# Reading an Antibody Interface on an HD Domain-Containing Protein

The target is an HD domain-containing protein from Rhabditomorpha, and the binder is an antibody Fv made of two chains, VH and VL. Everything below, structures and binding effects alike, is computed; nothing has been measured.

Target: MLQAIQEIASLVPVTVSGNQWVELWREYEAQKTLEAKVVKHLDKFDMIAQAYEYERKYGIDLSQFFESTKTVFTMAPFVTWDAELRKQRDEWLKRNRSVDE

Starting design: VH: EVQLQQPGPVLVKPGPSVKISCKASGFSIDDDLYHWVKQSHGKSLEWIGLVLAEIGETYYNQQFKGKATLTVDTSSSTAYMDLNSLTSEDSAVYYCTRQVGDDYSKIVWGTGTTVTVSS VL: QIVLTQSPALMAASPGEKVTITCSVSSSVITQSDHWYQQKSETSPKPWIYGRSTRASGVPVRFSGSGSGTSYSLTISSMEAEDAATYYCQQYYKLPLTFGGGTKLEIK

Here is the predicted structure of the unmutated complex.
Amino acid sequence: MLQAIQEIASLVPVTVSGNQWVELWREYEAQKTLEAKVVKHLDKFDMIAQAYEYERKYGIDLSQFFESTKTVFTMAPFVTWDAELRKQRDEWLKRNRSVDE
Amino acid sequence: EVQLQQPGPVLVKPGPSVKISCKASGFSIDDDLYHWVKQSHGKSLEWIGLVLAEIGETYYNQQFKGKATLTVDTSSSTAYMDLNSLTSEDSAVYYCTRQVGDDYSKIVWGTGTTVTVSS
Amino acid sequence: QIVLTQSPALMAASPGEKVTITCSVSSSVITQSDHWYQQKSETSPKPWIYGRSTRASGVPVRFSGSGSGTSYSLTISSMEAEDAATYYCQQYYKLPLTFGGGTKLEIK
């Protein structure tokens, strides 16, 4: 996509700066990259929230979903949401899943 | 009463795939887990994996990753298992089971499908 | 993965004898998810005992389950001919779900 924008910029008349068009495209791409990052965080958070729901519903251990996402969340507010969900899960497991009882 | 109907014995050649159905009757599959189990030579039982029928998410035994693919068609109340790249080691009886919530008294086993892979 | 070891692998009992089959679990996490199945020739496994002690519907009262920690057992108080079958233990909590190797029980 950047390469295509650079080709278009080369077709712009000499009285118009093609570099301004490239810089606008880079700003646009950065916004799309941020949006894609947010969507990825939402998807992963929804996945662990669903895993927590199904763990409680079916009584099986879905801990692998939580292990595979340990380091995925790097943006506010997702870092806080992730920590709170895992805290709730740890408390629920402690109350409802006694070892050797 | 919930029943799980599986096809009868199938004879297949090495190499291609086979798709085994598991049709639930008497209830919707909205809140169900479907598990699949392999039984070799009428002896050992091996868990293949599960599918969460509501959302189609799957979880596989590492031994069967790449060999088995589990799916659910909620509109027909049917779970499927696809076994690919068949070899003689895939010859076994395959069972589906249905889990309803965390009530283990309601677990139902399918009728079983004998798969025989021969040249 | 959690390993279940059944003993004995094979046994025979006369009518009226007490039978005990034992399952050893490599790690005990949730005892409510420890189960027994009965399987007769040419049929699918049948749920038999749930959560180490609860009989499934239709299971005769001569069957009971017990156990603590990493060991649980299926007991038949008085063997009958119809009880000849293969019995499997299962743990139903940690993925992958795992089964014992089976105990083939024969009538003398």

Residues are numbered sequentially along each chain shown, not by an antibody scheme.

## The site

The target offers a mixed surface. Helices supply Met47, Gln50, Tyr54, Lys57, Tyr58, Gln64, Phe65 and Asn96; loops add Gly59 to Leu62 and Arg97 to Asp100. In the starting model, VH covers the Tyr54 to Tyr58 helix and reaches Phe65, while VL sits over Gly59 to Asp61 and touches Arg97.

Each design is compared with the reference, the best design so far. Replacements join the reference only when the design is predicted to be better. Try guessing each answer before reading it.

## The helix around Lys57 and its neighbours

What verdict describes the binding consequence of VH D31E/Y59R? In the reference, VH Asp31 forms a salt bridge with target Lys57 and a backbone hydrogen bond to Tyr58. VH Tyr59 packs on Leu62, Gln64 and Phe65.

Prediction: Decline. The reference stays as it is. The model gives no dependable placement for either new side chain. Arginine's charge probably suits the partly greasy Leu62 and Phe65 surface poorly, but the two replacements are not separated.

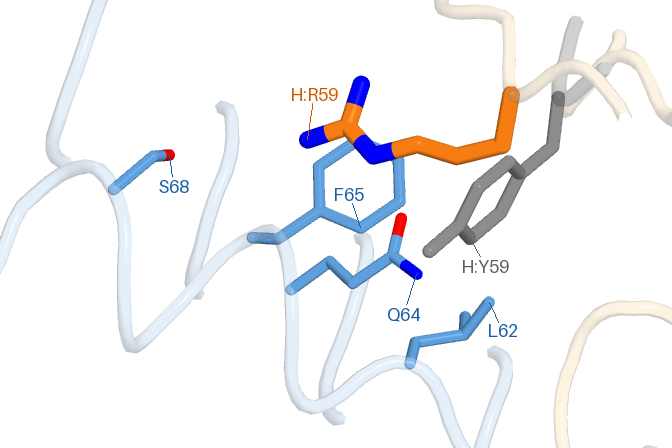
VH Y59R, with the old side chain in gray, the new one in orange and target residues Leu62, Gln64, Phe65 and Ser68 in blue. These views use one predicted model apiece and draw its polar contacts as dashes; the discussion ignores those that don't recur across predictions.

How does VL S33Y alter the way the binder recognises the target? VL Ser33 makes only slight contact with target Gly59.

Prediction: Recognition worsens, and the reference is kept. Where the tyrosine settles is uncertain. Its much larger side chain may be hard for this version of the loop to accommodate.

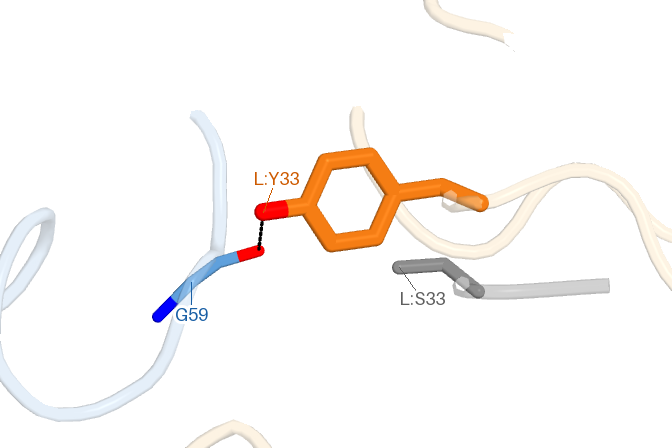
VL S33Y beside target residue Gly59.

Is complex formation favoured or disfavoured by VH L52N? VH Leu52 packs on the rings of target Tyr54 and Tyr58.

Prediction: Disfavoured. The reference does not change. No reliable contacts can be read for Asn52, but a polar amide is likely a weaker partner for two aromatic rings than leucine.

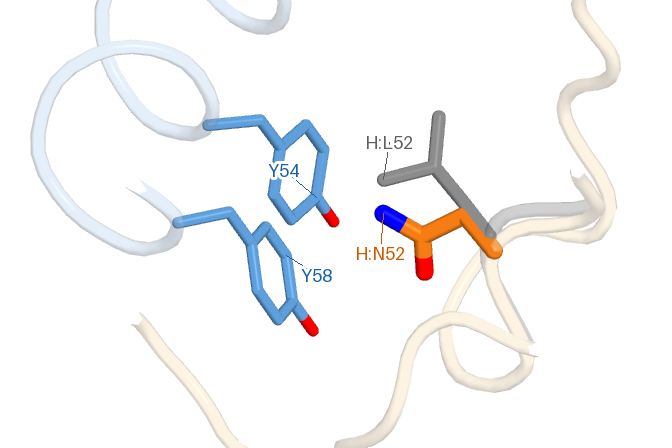
VH L52N laid onto the earlier design's pose, with target residues Tyr54 and Tyr58.

## Tyr58 and the Leu62 to Phe65 surface

What is the binding consequence of VH D32T/Y59W? VH Asp32 only grazes target Tyr58, while VH Tyr59 packs on Leu62, Gln64 and Phe65.

Prediction: None to speak of, so the reference stands. Thr32 still grazes Tyr58, and Trp59 keeps Leu62 and Phe65 but loses Gln64. VL Thr31 gains packing on Asp100, while VH Asp31 loses its backbone hydrogen bond to Tyr58. A broad aromatic ring at 59 plausibly preserves most of the packing.

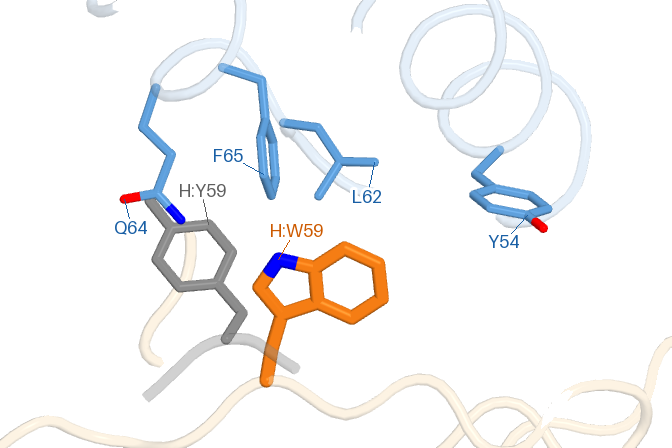
VH Y59W, with target residues Tyr54, Leu62, Gln64 and Phe65.

How does VH D32Y, on its own, affect recognition? The aspartate it replaces lies at the edge of target Tyr58.

Prediction: Recognition is unchanged, and the reference is retained. Tyr32 also remains at the edge of Tyr58, although the neighbouring Asp31 again loses its backbone hydrogen bond there. With so little contact before or after, the side chain probably matters little in this pose.

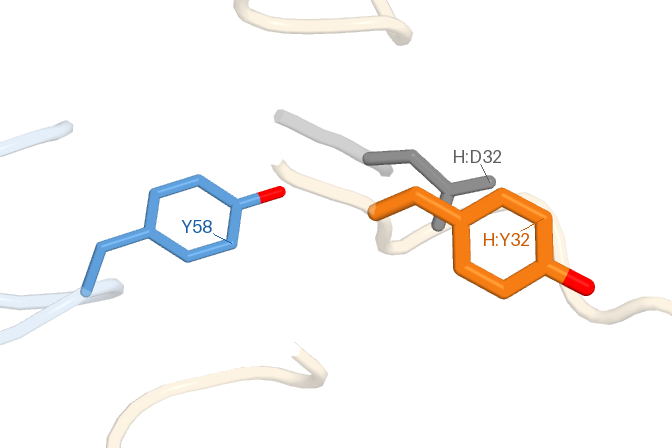
VH D32Y beside target residue Tyr58.

Is formation of the complex helped or hindered by VH L50G/Y59A? VH Leu50 lightly touches target Ile60, and VH Tyr59 packs on Leu62, Gln64 and Phe65.

Prediction: Disfavoured. Neither replacement is carried forward. The new contacts cannot be modelled with confidence. Both changes strip away nonpolar bulk, which likely leaves the surface less well covered, though their shares cannot be divided.

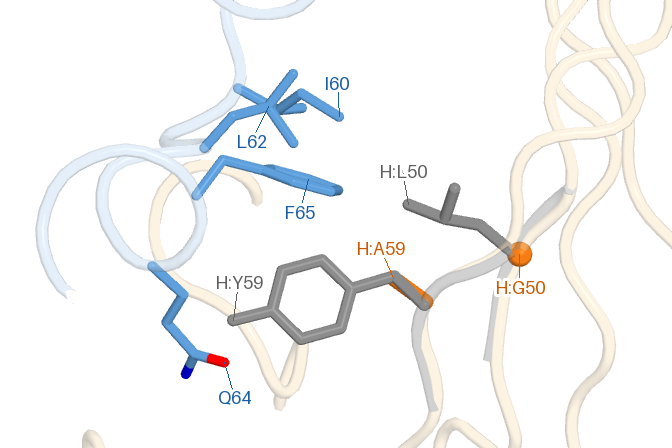
VH L50G and Y59A laid onto the earlier design's pose, with target residues Ile60, Leu62, Gln64 and Phe65.

## The target loops under VL

What does VL I30S/Y93F do to binding? VL Ile30 packs on target Arg97. VL Tyr93 packs on Gly59, Ile60 and Asp61, and pairs with Asp61 through a backbone-to-backbone hydrogen bond.

Prediction: No change, so the reference remains. Ser30 makes slight contact with Ser98. Phe93 turns to Arg97 and Val99, with a backbone hydrogen bond to Arg97, while VL Lys94 loses its salt bridge with Asp61. The new contacts near Arg97 may offset those lost.

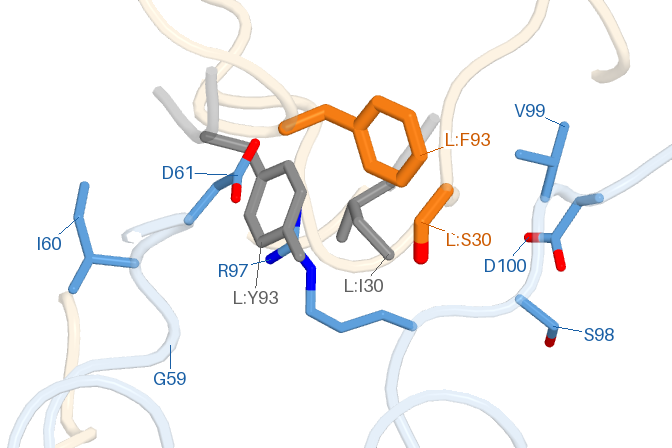
VL I30S and Y93F, with target residues Gly59, Ile60, Asp61, Arg97, Ser98, Val99 and Asp100.

How is recognition altered by VH L50W? VH Leu50 sits lightly against target Ile60.

Prediction: Recognition worsens. The reference keeps its leucine. Trp50 has no trustworthy placement, and its bulk may simply be too great for the space available.

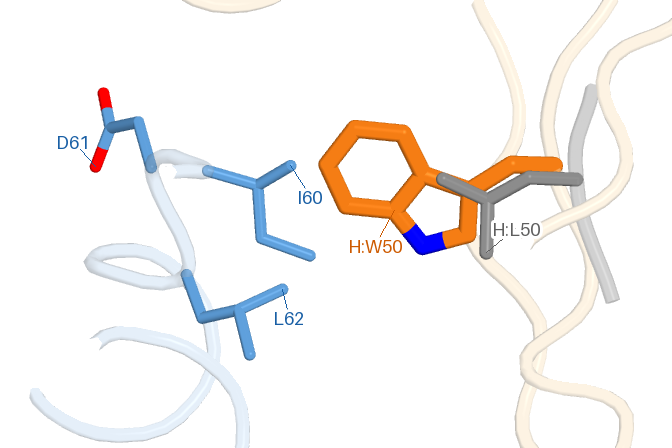
VH L50W, with target residues Ile60, Asp61 and Leu62.

## The CDR-H2 tip at Tyr54 and Met47

Is complex formation favoured or disfavoured by VH E54G? VH Glu54 forms a hydrogen bond to target Tyr54.

Prediction: Favoured. E54G enters the reference. Gly54 now bonds to Tyr54 through its backbone. VH Leu33 gains packing on Tyr54, while Ile55 leaves Tyr54 for Met47, which Glu57 also contacts. The cost is the Asp31 salt bridge with Lys57 and Leu52's packing on Tyr58. Losing a bulky, charged side chain may let the loop sit better against this helix.

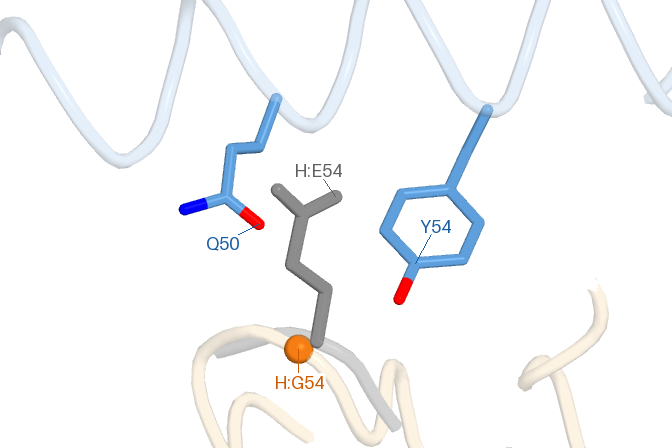
VH E54G, with the old binder laid onto the new pose and target residues Gln50 and Tyr54.

What word sums up VH E57L combined with VL L95W? In the updated reference, VH Glu57 packs on target Met47 and Phe65, and VL Leu95 packs on Ile60.

Prediction: Decline, and a large one. The reference is unaltered. Neither new side chain has a clear position. Tryptophan's extra size could crowd the area near Ile60, but the pair leaves the cause unresolved.

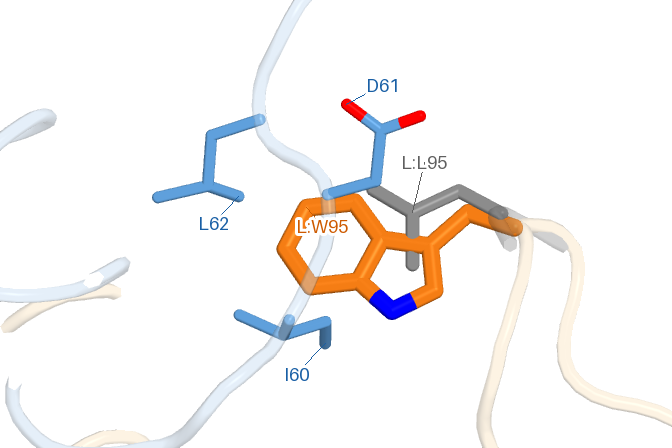
VL L95W laid onto the earlier design's pose, with target residues Ile60, Asp61 and Leu62.

How does VH L33S/Y59F change recognition? VH Leu33 packs on target Tyr54 and Tyr58; VH Tyr59 packs on Gln64 and Phe65.

Prediction: Recognition worsens greatly, and both original residues stay. The model cannot place the new side chains securely. Serine is small and polar, so it probably covers the two tyrosines poorly; the effect of Y59F alone remains unknown.

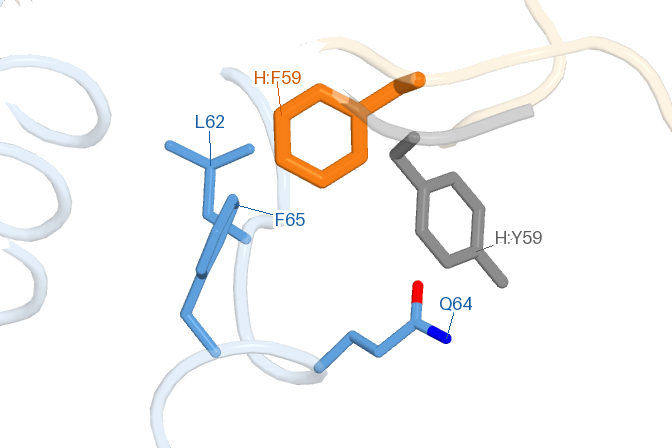
VH Y59F, with target residues Leu62, Gln64 and Phe65.

## CDR-H3 and the VL loop near Arg97

Is complex formation favoured or disfavoured by VH Q99V with VL S28N? VH Gln99 packs on target Tyr58, and VL Ser28 makes marginal contact with Asp100.

Prediction: Neither; formation is unaffected, and the reference holds. Val99 still packs on Tyr58, and Asn28 still only skims Asp100. Elsewhere contacts trade places: VH Glu57 gains a salt bridge with Lys44 but loses Phe65, for example. Valine apparently supplies enough nonpolar surface to keep the Tyr58 contact.

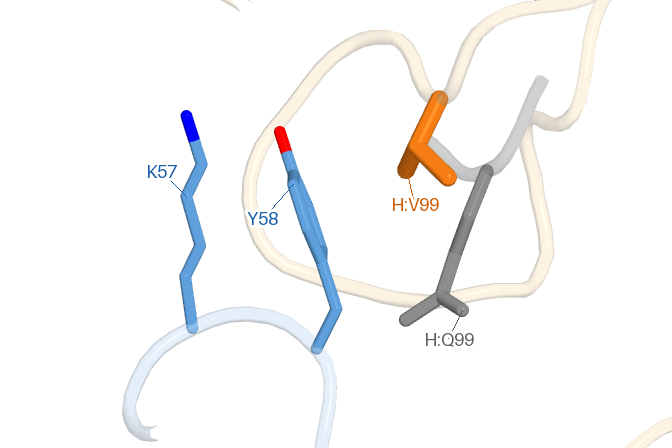
VH Q99V, with target residues Lys57 and Tyr58.

What is the consequence of VL I30N/S33Y? VL Ile30 packs on target Arg97 and Ser98, while VL Ser33 hardly meets Gly59.

Prediction: Improvement. Both replacements join the reference. Asn30 packs on Ser98 and its side chain hydrogen-bonds to that residue's backbone. Tyr33 packs on Gly59 and Arg97 and hydrogen-bonds to Arg97. These polar and aromatic contacts plausibly suit the loop. S33Y alone fared worse in the starting design, but both I30N and the earlier E54G now differ, so what makes the tyrosine workable is unclear.

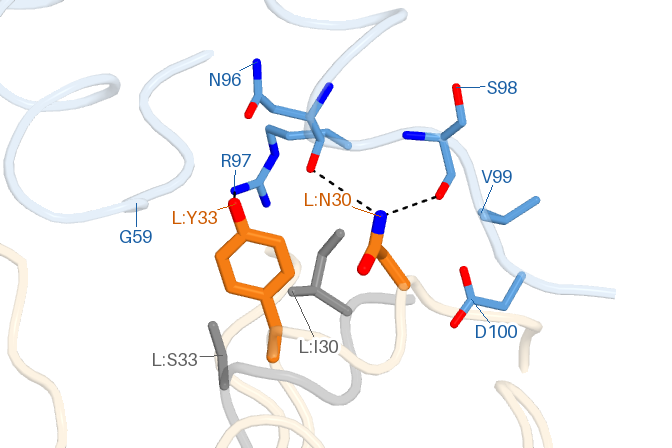
VL I30N and S33Y, with target residues Gly59, Asn96, Arg97, Ser98, Val99 and Asp100.

How does VH L33R/Y104F affect recognition? VH Leu33 now packs on target Tyr54, Tyr58 and Ile60. The side chain of VH Tyr104 hydrogen-bonds to the backbone of Tyr58.

Prediction: Recognition worsens greatly, so the reference is untouched. No firm contacts emerge for either new residue. Phenylalanine lacks the hydroxyl needed for Tyr104's hydrogen bond, a likely loss, but L33R may contribute as much or more.

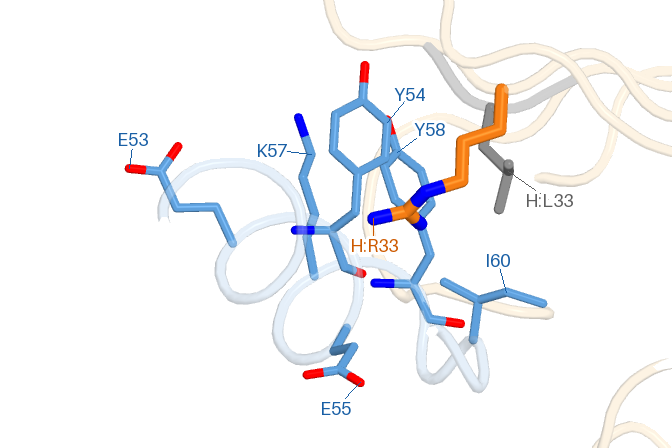
VH L33R laid onto the earlier design's pose, with target residues Glu53, Tyr54, Glu55, Lys57, Tyr58 and Ile60.

Does VH Y59S paired with VL Y33E favour the complex? VH Tyr59 packs on target Gln64; VL Tyr33 packs on Gly59 and Arg97 and hydrogen-bonds to Arg97.

Prediction: Strongly disfavoured. Both tyrosines remain in the reference. The binder shifts on the target: Ser59 just brushes Tyr58 and Ile60, while Glu33 forms a salt bridge with Lys57. That new charge pair probably cannot repay the lost aromatic contacts.

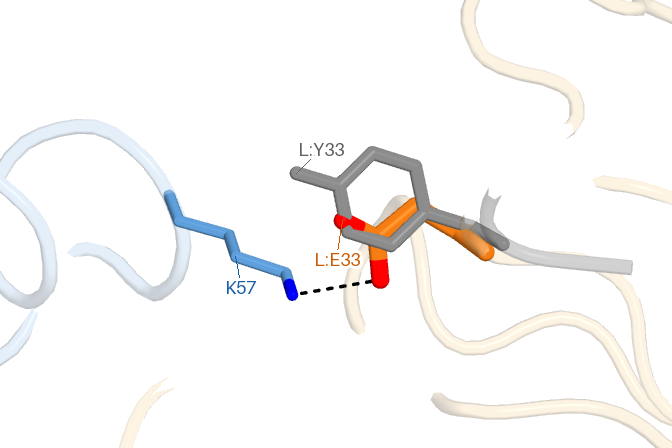
VL Y33E, with the old binder laid onto the new pose and target residue Lys57.

What happens to binding with VH G101S/VL V29I? VH Gly101 lightly touches target Lys57 and Tyr58. VL Val29 shares a backbone-to-backbone hydrogen bond with Asp100.

Prediction: Improvement. Both replacements are carried forward. Ser101 keeps the same light touches, and Ile29 only skirts Val99. The larger change is at VH Asp32, which now packs on Tyr58 and hydrogen-bonds to it through both side chain and backbone. The contacts do not show which replacement helps, or how.

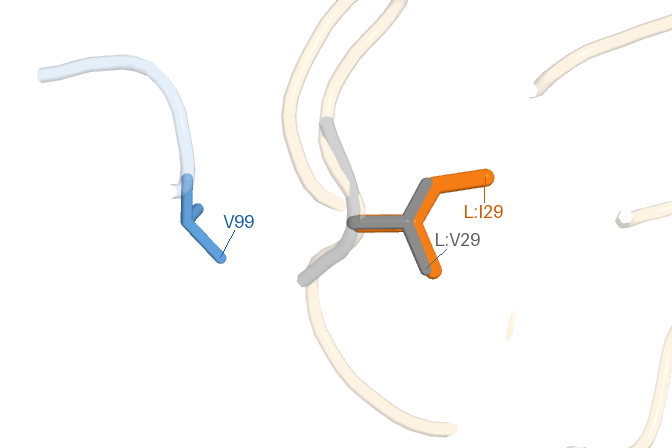
VL V29I beside target residue Val99.

## The assembled interface

The best design overall carries VH E54G/G101S and VL V29I/I30N/S33Y. Its predicted binding is far better than that of the starting design.

Final design: VH: EVQLQQPGPVLVKPGPSVKISCKASGFSIDDDLYHWVKQSHGKSLEWIGLVLAGIGETYYNQQFKGKATLTVDTSSSTAYMDLNSLTSEDSAVYYCTRQVSDDYSKIVWGTGTTVTVSS VL: QIVLTQSPALMAASPGEKVTITCSVSSSINTQYDHWYQQKSETSPKPWIYGRSTRASGVPVRFSGSGSGTSYSLTISSMEAEDAATYYCQQYYKLPLTFGGGTKLEIK

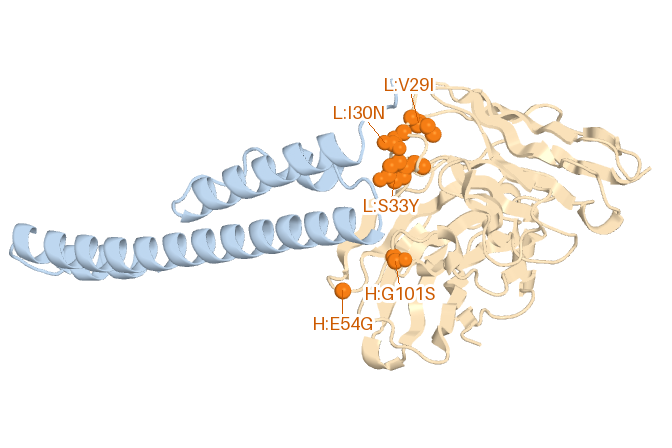
The whole final complex, with the target in pale blue, the binder in pale orange and the side chains that differ from the start as orange spheres.

## What this target wants from a binder

The predictions favor nonpolar side chains over the target's Tyr54, Tyr58 and Ile60. Leucine at VH 52 is the clearest case, since asparagine alone is worse. Leucine at VH 50 also looks well sized: tryptophan alone is worse, and glycine fails in a pair. Leucine at VH 33 is worth keeping, although serine and arginine were tried only alongside other changes.

Against Gln64 and Phe65, VH 59 appears to prefer a large aromatic. Tryptophan is tolerated, while arginine, alanine and serine appear in losing pairs. So does phenylalanine, which means an aromatic ring may not be enough.

At the CDR-H2 tip, glycine at VH 54 is favored over glutamate, keeping a link to Tyr54 through the backbone. VH Tyr104 is best kept for its hydrogen bond to the Tyr58 backbone, though its replacement was never isolated.

Near Arg97 and Ser98, asparagine at VL 30 and tyrosine at VL 33 work as a pair. Tyrosine depends on its surroundings, and glutamate there belongs to a badly losing pair. VH 32 tolerates threonine or tyrosine in the early pose, but its aspartate contacts Tyr58 closely in the final model, so that freedom may no longer apply.

Above all, the predictions advise against trading nonpolar cover for charge or small polar groups, and against adding bulk where space seems tight.